Client: The target is a response regulator from Pedobacter: MKRTRAIVVDDDKLVLFIHKIMIEDCRPVWDTDYFPDGQSALDYINAQASKEINFIIFLDISMPGLNGWEMLDELEKNPFYNQMFVVLVTAFNSAEDKIKSARYKQVKAHIAKPFKTNDFNLLKSNESLAPFFENSVSTENIS

My starting antibody Fv, numbered sequentially along each chain, is: VH: QVQLVQSGAEVKKPGASVKVSCKASGYTAEYNIDHWVRQAPGQGLEWMGYIFASPDSTKYNEKFRGKATMTSDTSASTAYMELSSLRSDDTAVYYCARNASGGLTMAYWGQGTTVTVSS VL: DIVMTQSPSTLSASVGDRVTITCKASQDIYDYLAWYQQKPGKAPKLLISDATSLQSGVPSRFSGSGSGTEFTLTISSLQPDDFATYFCQQYDNDPATFGQGTKLEIK

In silico complex, binder last:
């Protein structure tokens, strides 16, 4: 059974704080790392990636420096990219963003930031993401 | 602008408790993080913890766990911090502080509440 | 806990001087660093957030620099109003921690 790791990337410090609180409340059993920029997150993922690890990645699109689209391009170069499951987190769910994201097989869902408790219920119902919610080792039953 | 007004100074005996209030007025951000900070006489600043209401989350500096209890009444725009089992080394100024809209830093500070514990 | 170490602990300077205060974090805190000014009997006042971002209403003679583990607060030309105690604070990890303070005194 592969390990799971959660990654949260957003340059907005308040959003990152809110997401940490939401994940600690809803998914305390997730092994989650938080990054304020795309490059730091990418470096970590590339260092940790192996055939033994599946990643769920909550990725902000609009970041200075390495933005979310550029990060997706870099993740595609990783030999383990099929084990990287991206949830795009945006201020607005624009039609242009949804069209652009369709070219990236890693992108499995879109949610508006900041997370709400109900967003985890929606992600749990997503066929591609459901294993992250079903295969977790947890003392808590349902979030 | 947000304004934080704290309750007045308190003089207590050892073993008593005290509840300090912090009333917010002015423009309210969507996400408010209310911090408590302690400053003993002649000393630096110590972060005691925060309360955040959405979802309801309270974080304590472990040093103050069991000593401090932080609560809020959102309908009254008031945060509270209660200190229990007071000792003389709890003598300090206690500040509340609130984040700036869209940020994490303590941009708004109450005037401070002096708590003096003496026999 | 992340330890924040300020230097110097006390700094004597004259009006018009350029002064620098440094703050070192015990681990990488990115740019999650704030600077506060405190005068006797008063609450702290936020000067700088995110290591470099000057707060509204704070004079432009104040500036911040650094990232990672080393940070600097600079006052380019001291004014009488600037004699105070200065604290850095990290907010990358709980518990938030302050430096021990730097007292800026008139020479």
């Amino acid at each position: 059974m592969k390990r799971t790791r959660a990654i949260v990337v957003d340059d907005d410090k308040l959003v990152l704080f809110i997401h940490k609180i939401m994940i600690e409340d809803c998914r305390p059993v997730w092994d989650t790392d938080y990054f304020p920029d795309g490059q730091s997150a990418l470096d970590y993922i590339n260092a940790q990636a192996s055939k033994e690890i599946n990643f769920i990645i909550f990725l902000d699109i609009s970041m200075p420096g390495l933005n979310g689209w550029e990060m997706l391009d870099e993740l595609e170069k990783n030999p383990f990219y099929n084990q990287m499951f991206v949830v795009l987190v945006t201020a607005f769910n624009s039609a242009e963003d949804k069209i652009k994201s369709a070219r990236y097989k890693q992108v499995k869902a879109h949610i508006a930031k900041p997370f709400k408790t109900n967003d985890f219920n929606l992600l749990k119902s997503n066929e591609s993401l459901a294993p992250f919610f079903e295969n977790s080792v947890s003392t808590e039953n349902i979030s | 602008q947000v304004q934080l007004v704290q309750s007045g100074a308190e003089v207590k005996k050892p073993g008593a408790s005290v509840k300090v209030s912090c009333k917010a007025s002015g423009y309210t951000a969507e996400y408010n993080i209310d911090h408590w900070v302690r400053q003993a006489p002649g000393q630096g600043l110590e972060w005691m913890g925060y309360i955040f209401a959405s979802p309801d989350s309270t974080k304590y500096n472990e040093k103050f766990r069991g000593k401090a209890t932080m609560t809020s009444d959102t309908s009254a725009s008031t945060a509270y911090m209660e200190l229990s089992s007071l000792r003389s080394d709890d003598t300090a100024v206690y500040y509340c502080a609130r984040n700036a809209s869209g940020g994490l830093t303590m941009a708004y500070w109450g005037q401070g509440t002096t708590v003096t514990v003496s026999s | 806990d992340i330890v924040m170490t300020q230097s110097p602990s006390t700094l004597s300077a004259s009006v018009g001087d350029r002064v620098t205060i440094t703050c070192k974090a015990s681990q990488d805190i990115y740019d999650y660093l704030a600077w506060y000014q405190q005068k006797p009997g008063k609450a702290p006042k936020l000067l700088i957030s995110d290591a470099t971002s000057l707060q509204s209403g704070v004079p432009s003679r104040f500036s911040g620099s650094g990232s990672g583990t080393e940070f600097t607060l600079t006052i380019s030309s001291l004014q009488p109003d600037d004699f105070a105690t200065y604290f850095c604070q990290q907010y990358d990890n709980d518990p938030a921690t302050f430096g021990q303070g730097t007292k800026l005194e008139i020479k």

Consultant: The structures and binding effects here are model predictions, so experiments might show something different.

Client: Would VH D56S be preferred over the starting design for engaging the target?

Consultant: Yes, it is predicted to bind better. Neither aspartate nor serine makes a steady target contact at this CDR-H2 position, so contacts don't explain the gain. Removing a negative charge may suit a target helix carrying E24 and D25. This design becomes the reference, the best so far, on which further changes are made.

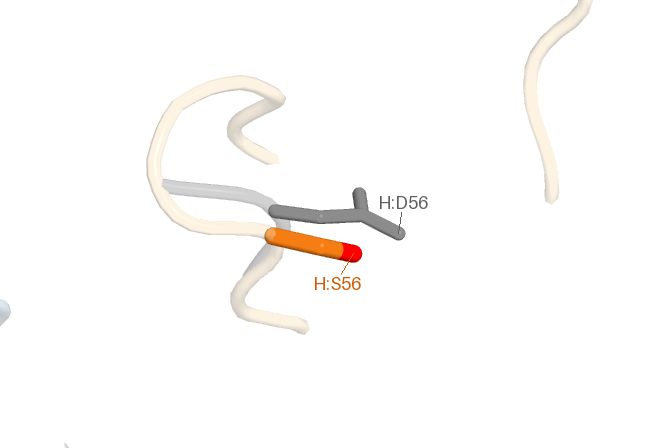
VH D56S, with the old side chain gray and the new one orange; target residues, blue in close-ups, are too distant to appear here. Here and below, any dashes link polar atoms that lie close in one sampled model; the text counts only contacts that most of the models share.

Client: Give a verdict on VH I33L: tighter, looser, or the same binding?

Consultant: Much looser, by prediction. Both side chains reach target F17 from CDR-H1. VH F52 and P55 pick up target I18, while VH Y31 loses target P114. Those shifts hardly account for so large a drop, but isoleucine's branching near the backbone may give a fit that leucine cannot copy.

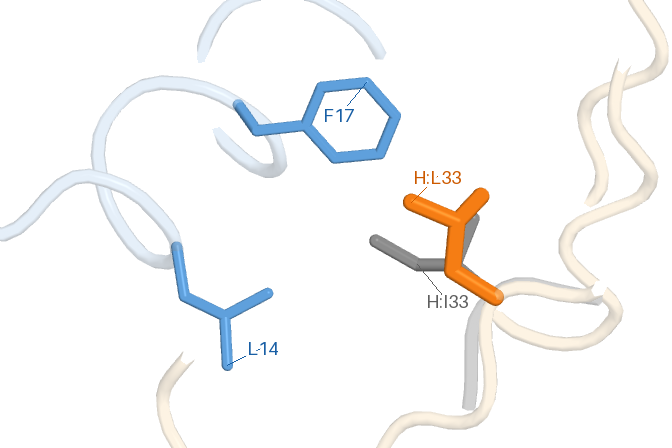
VH I33L beside target L14 and F17.

Client: Does VH F52V make the binder stick better?

Consultant: No, predicted binding stays roughly where it was. Valine in CDR-H2 rests against target F17 and I21, as phenylalanine does. A smaller hydrophobic side chain appears to be enough in this setting. The reference keeps VH F52.

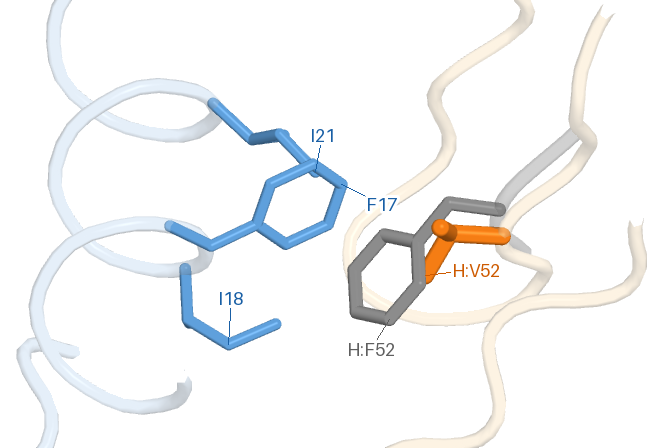
VH F52V with target F17, I18 and I21.

Client: What outcome would you anticipate for VH P55L?

Consultant: A predicted improvement. Proline in CDR-H2 touches target I21 and M22, whereas leucine lies against I18 and I21. VH F52 also gains target I18. The longer side chain plausibly covers this hydrophobic helix face better. VH P55L joins VH D56S in the reference.

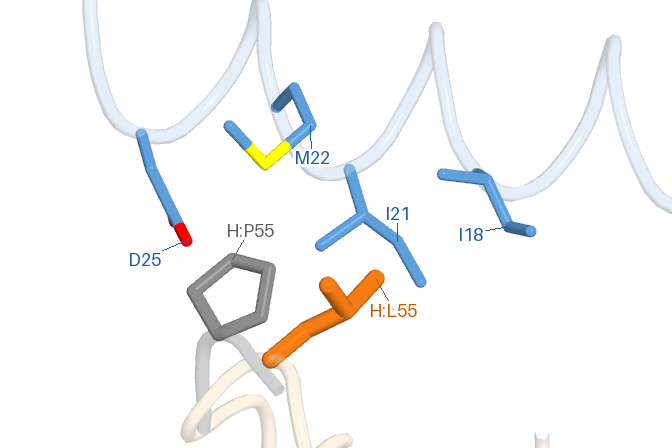
VH P55L with target I18, I21, M22 and D25.

Client: Would ordering VH G102L give me a better binder than I have now?

Consultant: No, a far worse one is expected. Glycine in CDR-H3 only grazes target L14, and leucine makes no lasting contact despite its size. The loop may need glycine's backbone freedom, or lack room for a large side chain. The glycine stays.

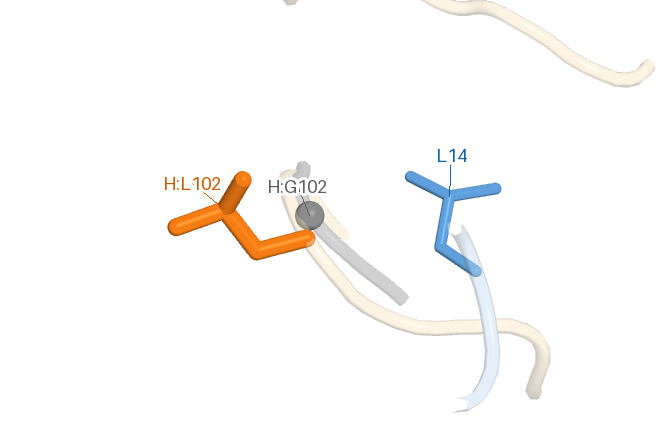
VH G102L near target L14.

Client: Would VH Y50M + VL D92F be preferred over the reference?

Consultant: Yes, it is modelled to bind better. Methionine in CDR-H2 keeps tyrosine's contact with target F17. In CDR-L3, aspartate has no steady partner, while phenylalanine meets target P36, and aromatic rings often stack well on proline. Elsewhere, VH Y31 gains target L14 and VH S57 forms a hydrogen bond to target D25. Target I21 trades its contacts with VH F52 and S57 for one with VH K59. Neither change can take the credit alone, and both enter the reference.

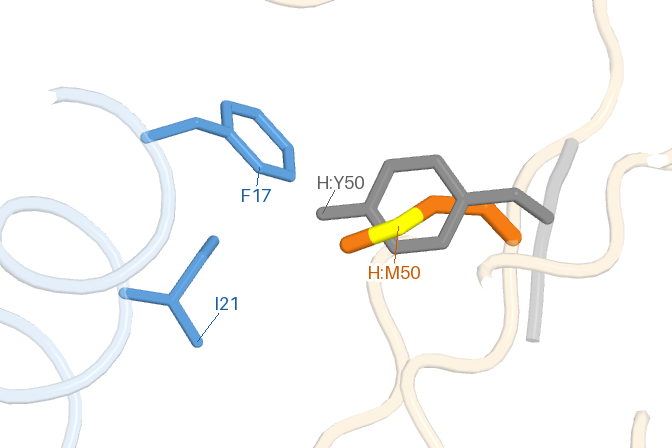
VH Y50M with target F17 and I21.

Client: Is binding tighter, looser, or the same with VH Y31M + VH K59N?

Consultant: Looser, as computed. In CDR-H1, tyrosine spans target L14 and I18, but methionine holds only I18. In CDR-H2, asparagine gives up lysine's contact with target I21 and its salt bridges to E24 and D25. The hydrogen bond from VH S57 to target D25 also goes, although VH F52 gains target L14 and I21. Lost charge pairing is a plausible cause, but the two changes cannot be separated.

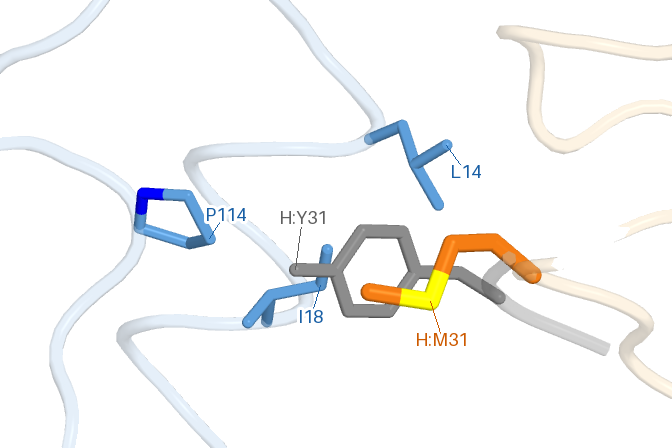
VH Y31M with target L14, I18 and P114.

Client: Does VL Y32Q help the binder hold the target?

Consultant: No, it makes predicted binding much worse. This CDR-L1 tyrosine lies against target K13 and P36, and glutamine retains only K13. VL F92 also loses target P36, and VL D50 loses its salt bridge to target K13. A new hydrogen bond from VL N93 to target K20 does not compensate. The ring seems to support its neighbours' contacts as well as its own.

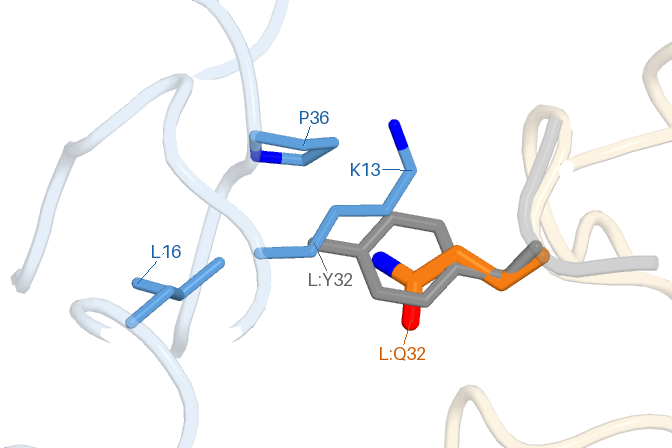
VL Y32Q with target K13, L16 and P36.

Client: What would you anticipate from VL Y32N?

Consultant: A decline in predicted binding. Asparagine likewise keeps target K13 and loses P36, and VL F92 again comes away from that proline. The VL D50 salt bridge survives, which may be why the penalty is smaller than with glutamine. Neither amide appears to replace the broad aromatic surface, so the tyrosine stays.

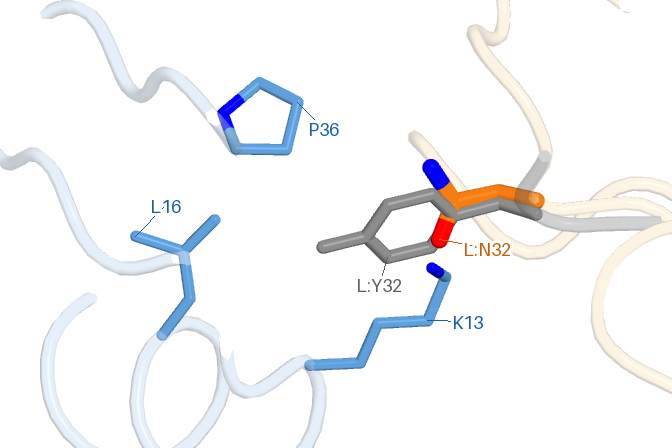
VL Y32N with target K13, L16 and P36.

Client: Would ordering VL Y30I get me a better binder?

Consultant: No, a worse one, by prediction. Tyrosine at this CDR-L1 position touches target P36 and S40, while isoleucine reaches only P36. VL Y32 and F92 both lose target P36, and VH Y31 loses target L14. Hydrophobic character alone seems insufficient to hold the rings together around the proline.

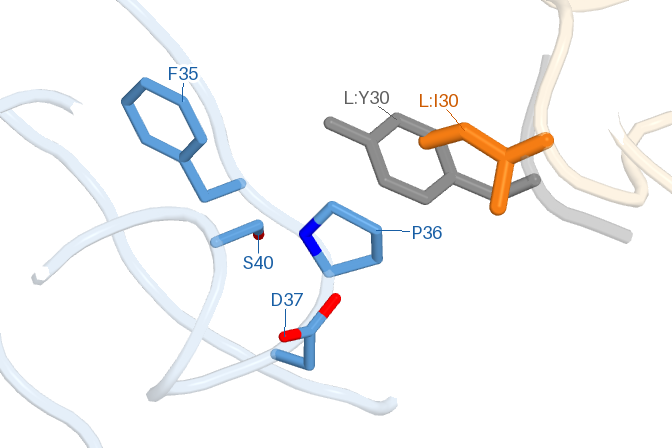
VL Y30I with target F35, P36, D37 and S40.

Client: Would VH G102S + VL Y32R be preferred for engaging the target?

Consultant: No, the reference is predicted to bind far better. There, VH G102 brushes target L14 and VL Y32 contacts target K13 and P36. The altered binder cannot be placed reliably on the target, so its contacts are unknown. Serine might restrict CDR-H3, and arginine might be repelled by target K13, but either change or both could be responsible.

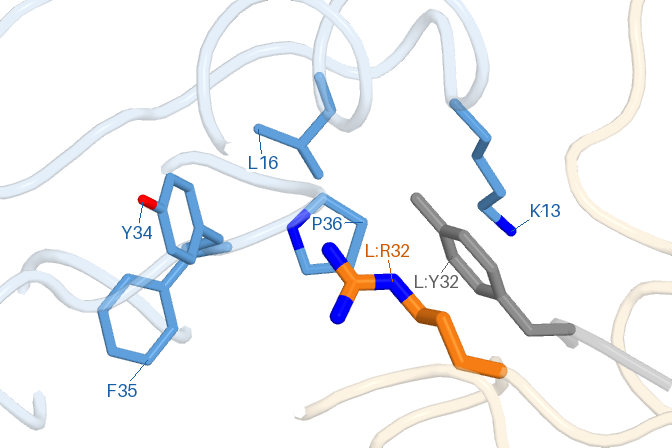
VL Y32R with target K13, L16, Y34, F35 and P36.

Client: What is the verdict on VL Y30R: tighter, looser, or the same?

Consultant: Much looser in the predictions. Arginine keeps target P36 but loses S40. As with isoleucine, VL Y32 and F92 part from target P36, and VH Y31 from target L14. The contacts don't explain the larger penalty, though a positive charge in the loop that engages target K13 could contribute.

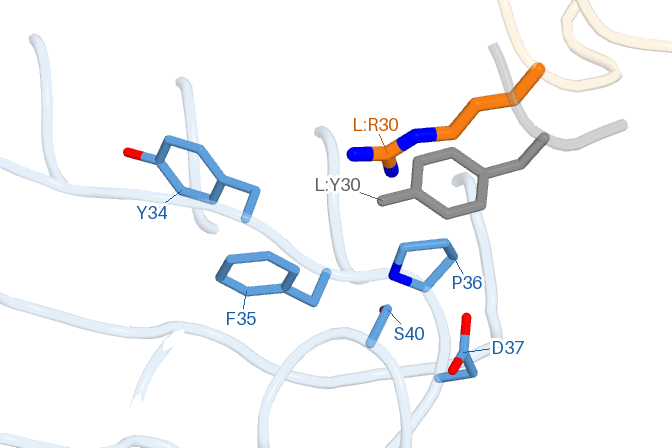
VL Y30R with target Y34, F35, P36, D37 and S40.

Client: Does VH M50W + VH L104Q make the binder stick better?

Consultant: No, modelled binding gets worse. Tryptophan keeps target F17 and adds I21, which VH F52 also gains. In CDR-H3, however, leucine covers target K13, L14 and F17, and glutamine holds only F17. VH K59 loses target I21 and its salt bridge to D25, and VL F92 loses target P36. A polar amide may suit the hydrophobic patch poorly, or tryptophan may crowd its neighbours; this design cannot distinguish the two.

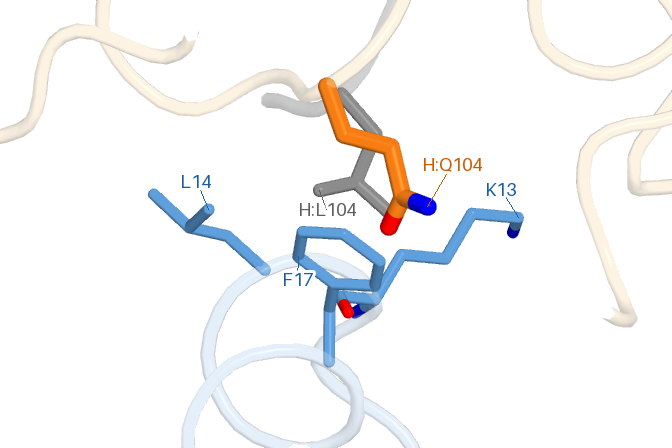
VH L104Q with target K13, L14 and F17.

Client: What would you expect from VL D31Q?

Consultant: A predicted decline. Aspartate in CDR-L1 forms a salt bridge with target K13, whereas neutral glutamine hardly reaches it. The bridge from VL D50 to the same lysine disappears too, suggesting that the two acids hold it in place together.

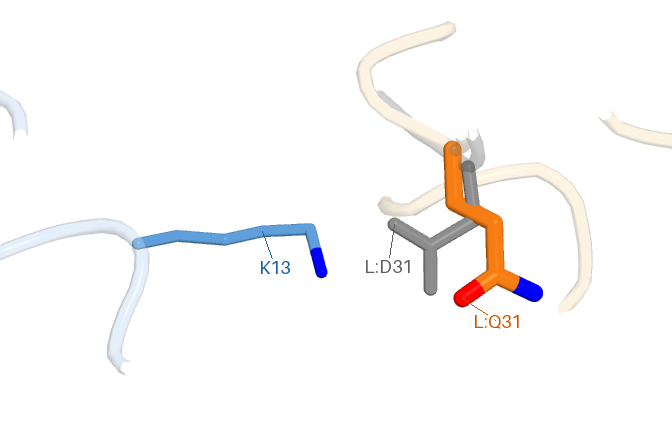
VL D31Q beside target K13.

Client: Would VL Y30G be a better binder to order?

Consultant: No, it is expected to be worse. Glycine gives up tyrosine's contacts with target P36 and S40, and VL Y32 and F92 lose that proline as well. Isoleucine, arginine and glycine all disturb these same neighbours, which suggests that the tyrosine organizes the group.

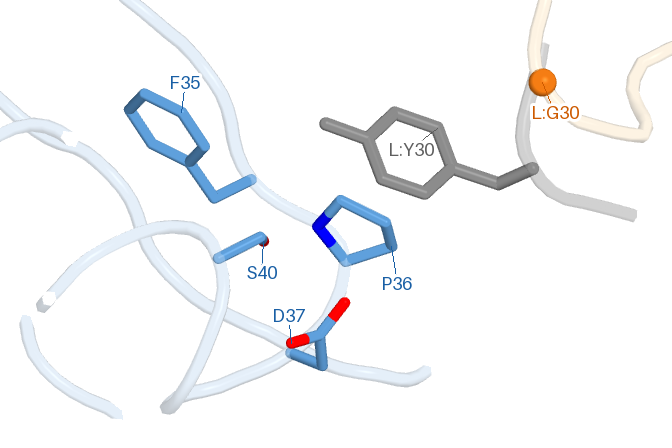
VL Y30G with target F35, P36, D37 and S40.

Client: Which design comes out best overall?

Consultant: The one carrying VH Y50M + VH P55L + VH D56S + VL D92F. It is predicted to bind far better than the start, and its interface is modelled with confidence.

Its sequence is: VH: QVQLVQSGAEVKKPGASVKVSCKASGYTAEYNIDHWVRQAPGQGLEWMGMIFASLSSTKYNEKFRGKATMTSDTSASTAYMELSSLRSDDTAVYYCARNASGGLTMAYWGQGTTVTVSS VL: DIVMTQSPSTLSASVGDRVTITCKASQDIYDYLAWYQQKPGKAPKLLISDATSLQSGVPSRFSGSGSGTEFTLTISSLQPDDFATYFCQQYFNDPATFGQGTKLEIK

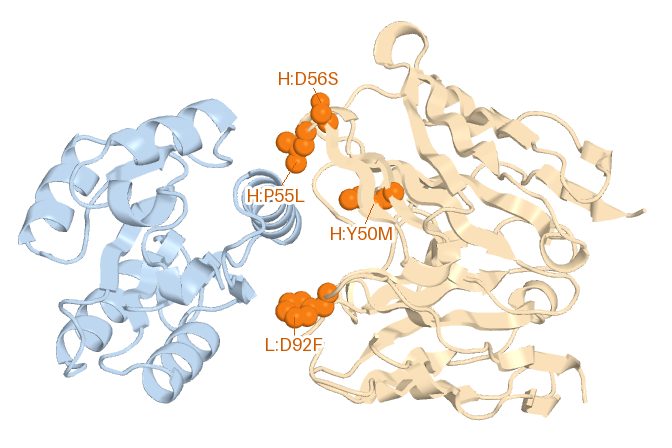
The whole final complex, with the target pale blue, the binder pale orange and side chains that differ from the start as orange spheres.

Client: What does this target want from a binder?

Consultant: The predictions favor hydrophobic cover for the target helix bearing L14, F17, I18 and I21, supplied by VH Y31, I33, M50, F52, L55 and L104. Shape appears to matter: isoleucine is strongly preferred to leucine at VH 33, and leucine does better than proline at VH 55, while VH 52 tolerates valine in the setting examined.

Around target P36, they favor the aromatic rings of VL Y30, Y32 and F92, with the clearest evidence for the two tyrosines. They also favor complementary charges: VL D31 and D50 pair with target K13, VL D94 with target K20, and VH K59 with target E24 and D25. VH S57 adds a hydrogen bond to target D25, and serine is preferred to aspartate at VH 56.

On these predictions, avoid replacing the CDR-L1 tyrosines with nonaromatic residues, neutralizing VL D31, or putting a bulky side chain in place of VH G102.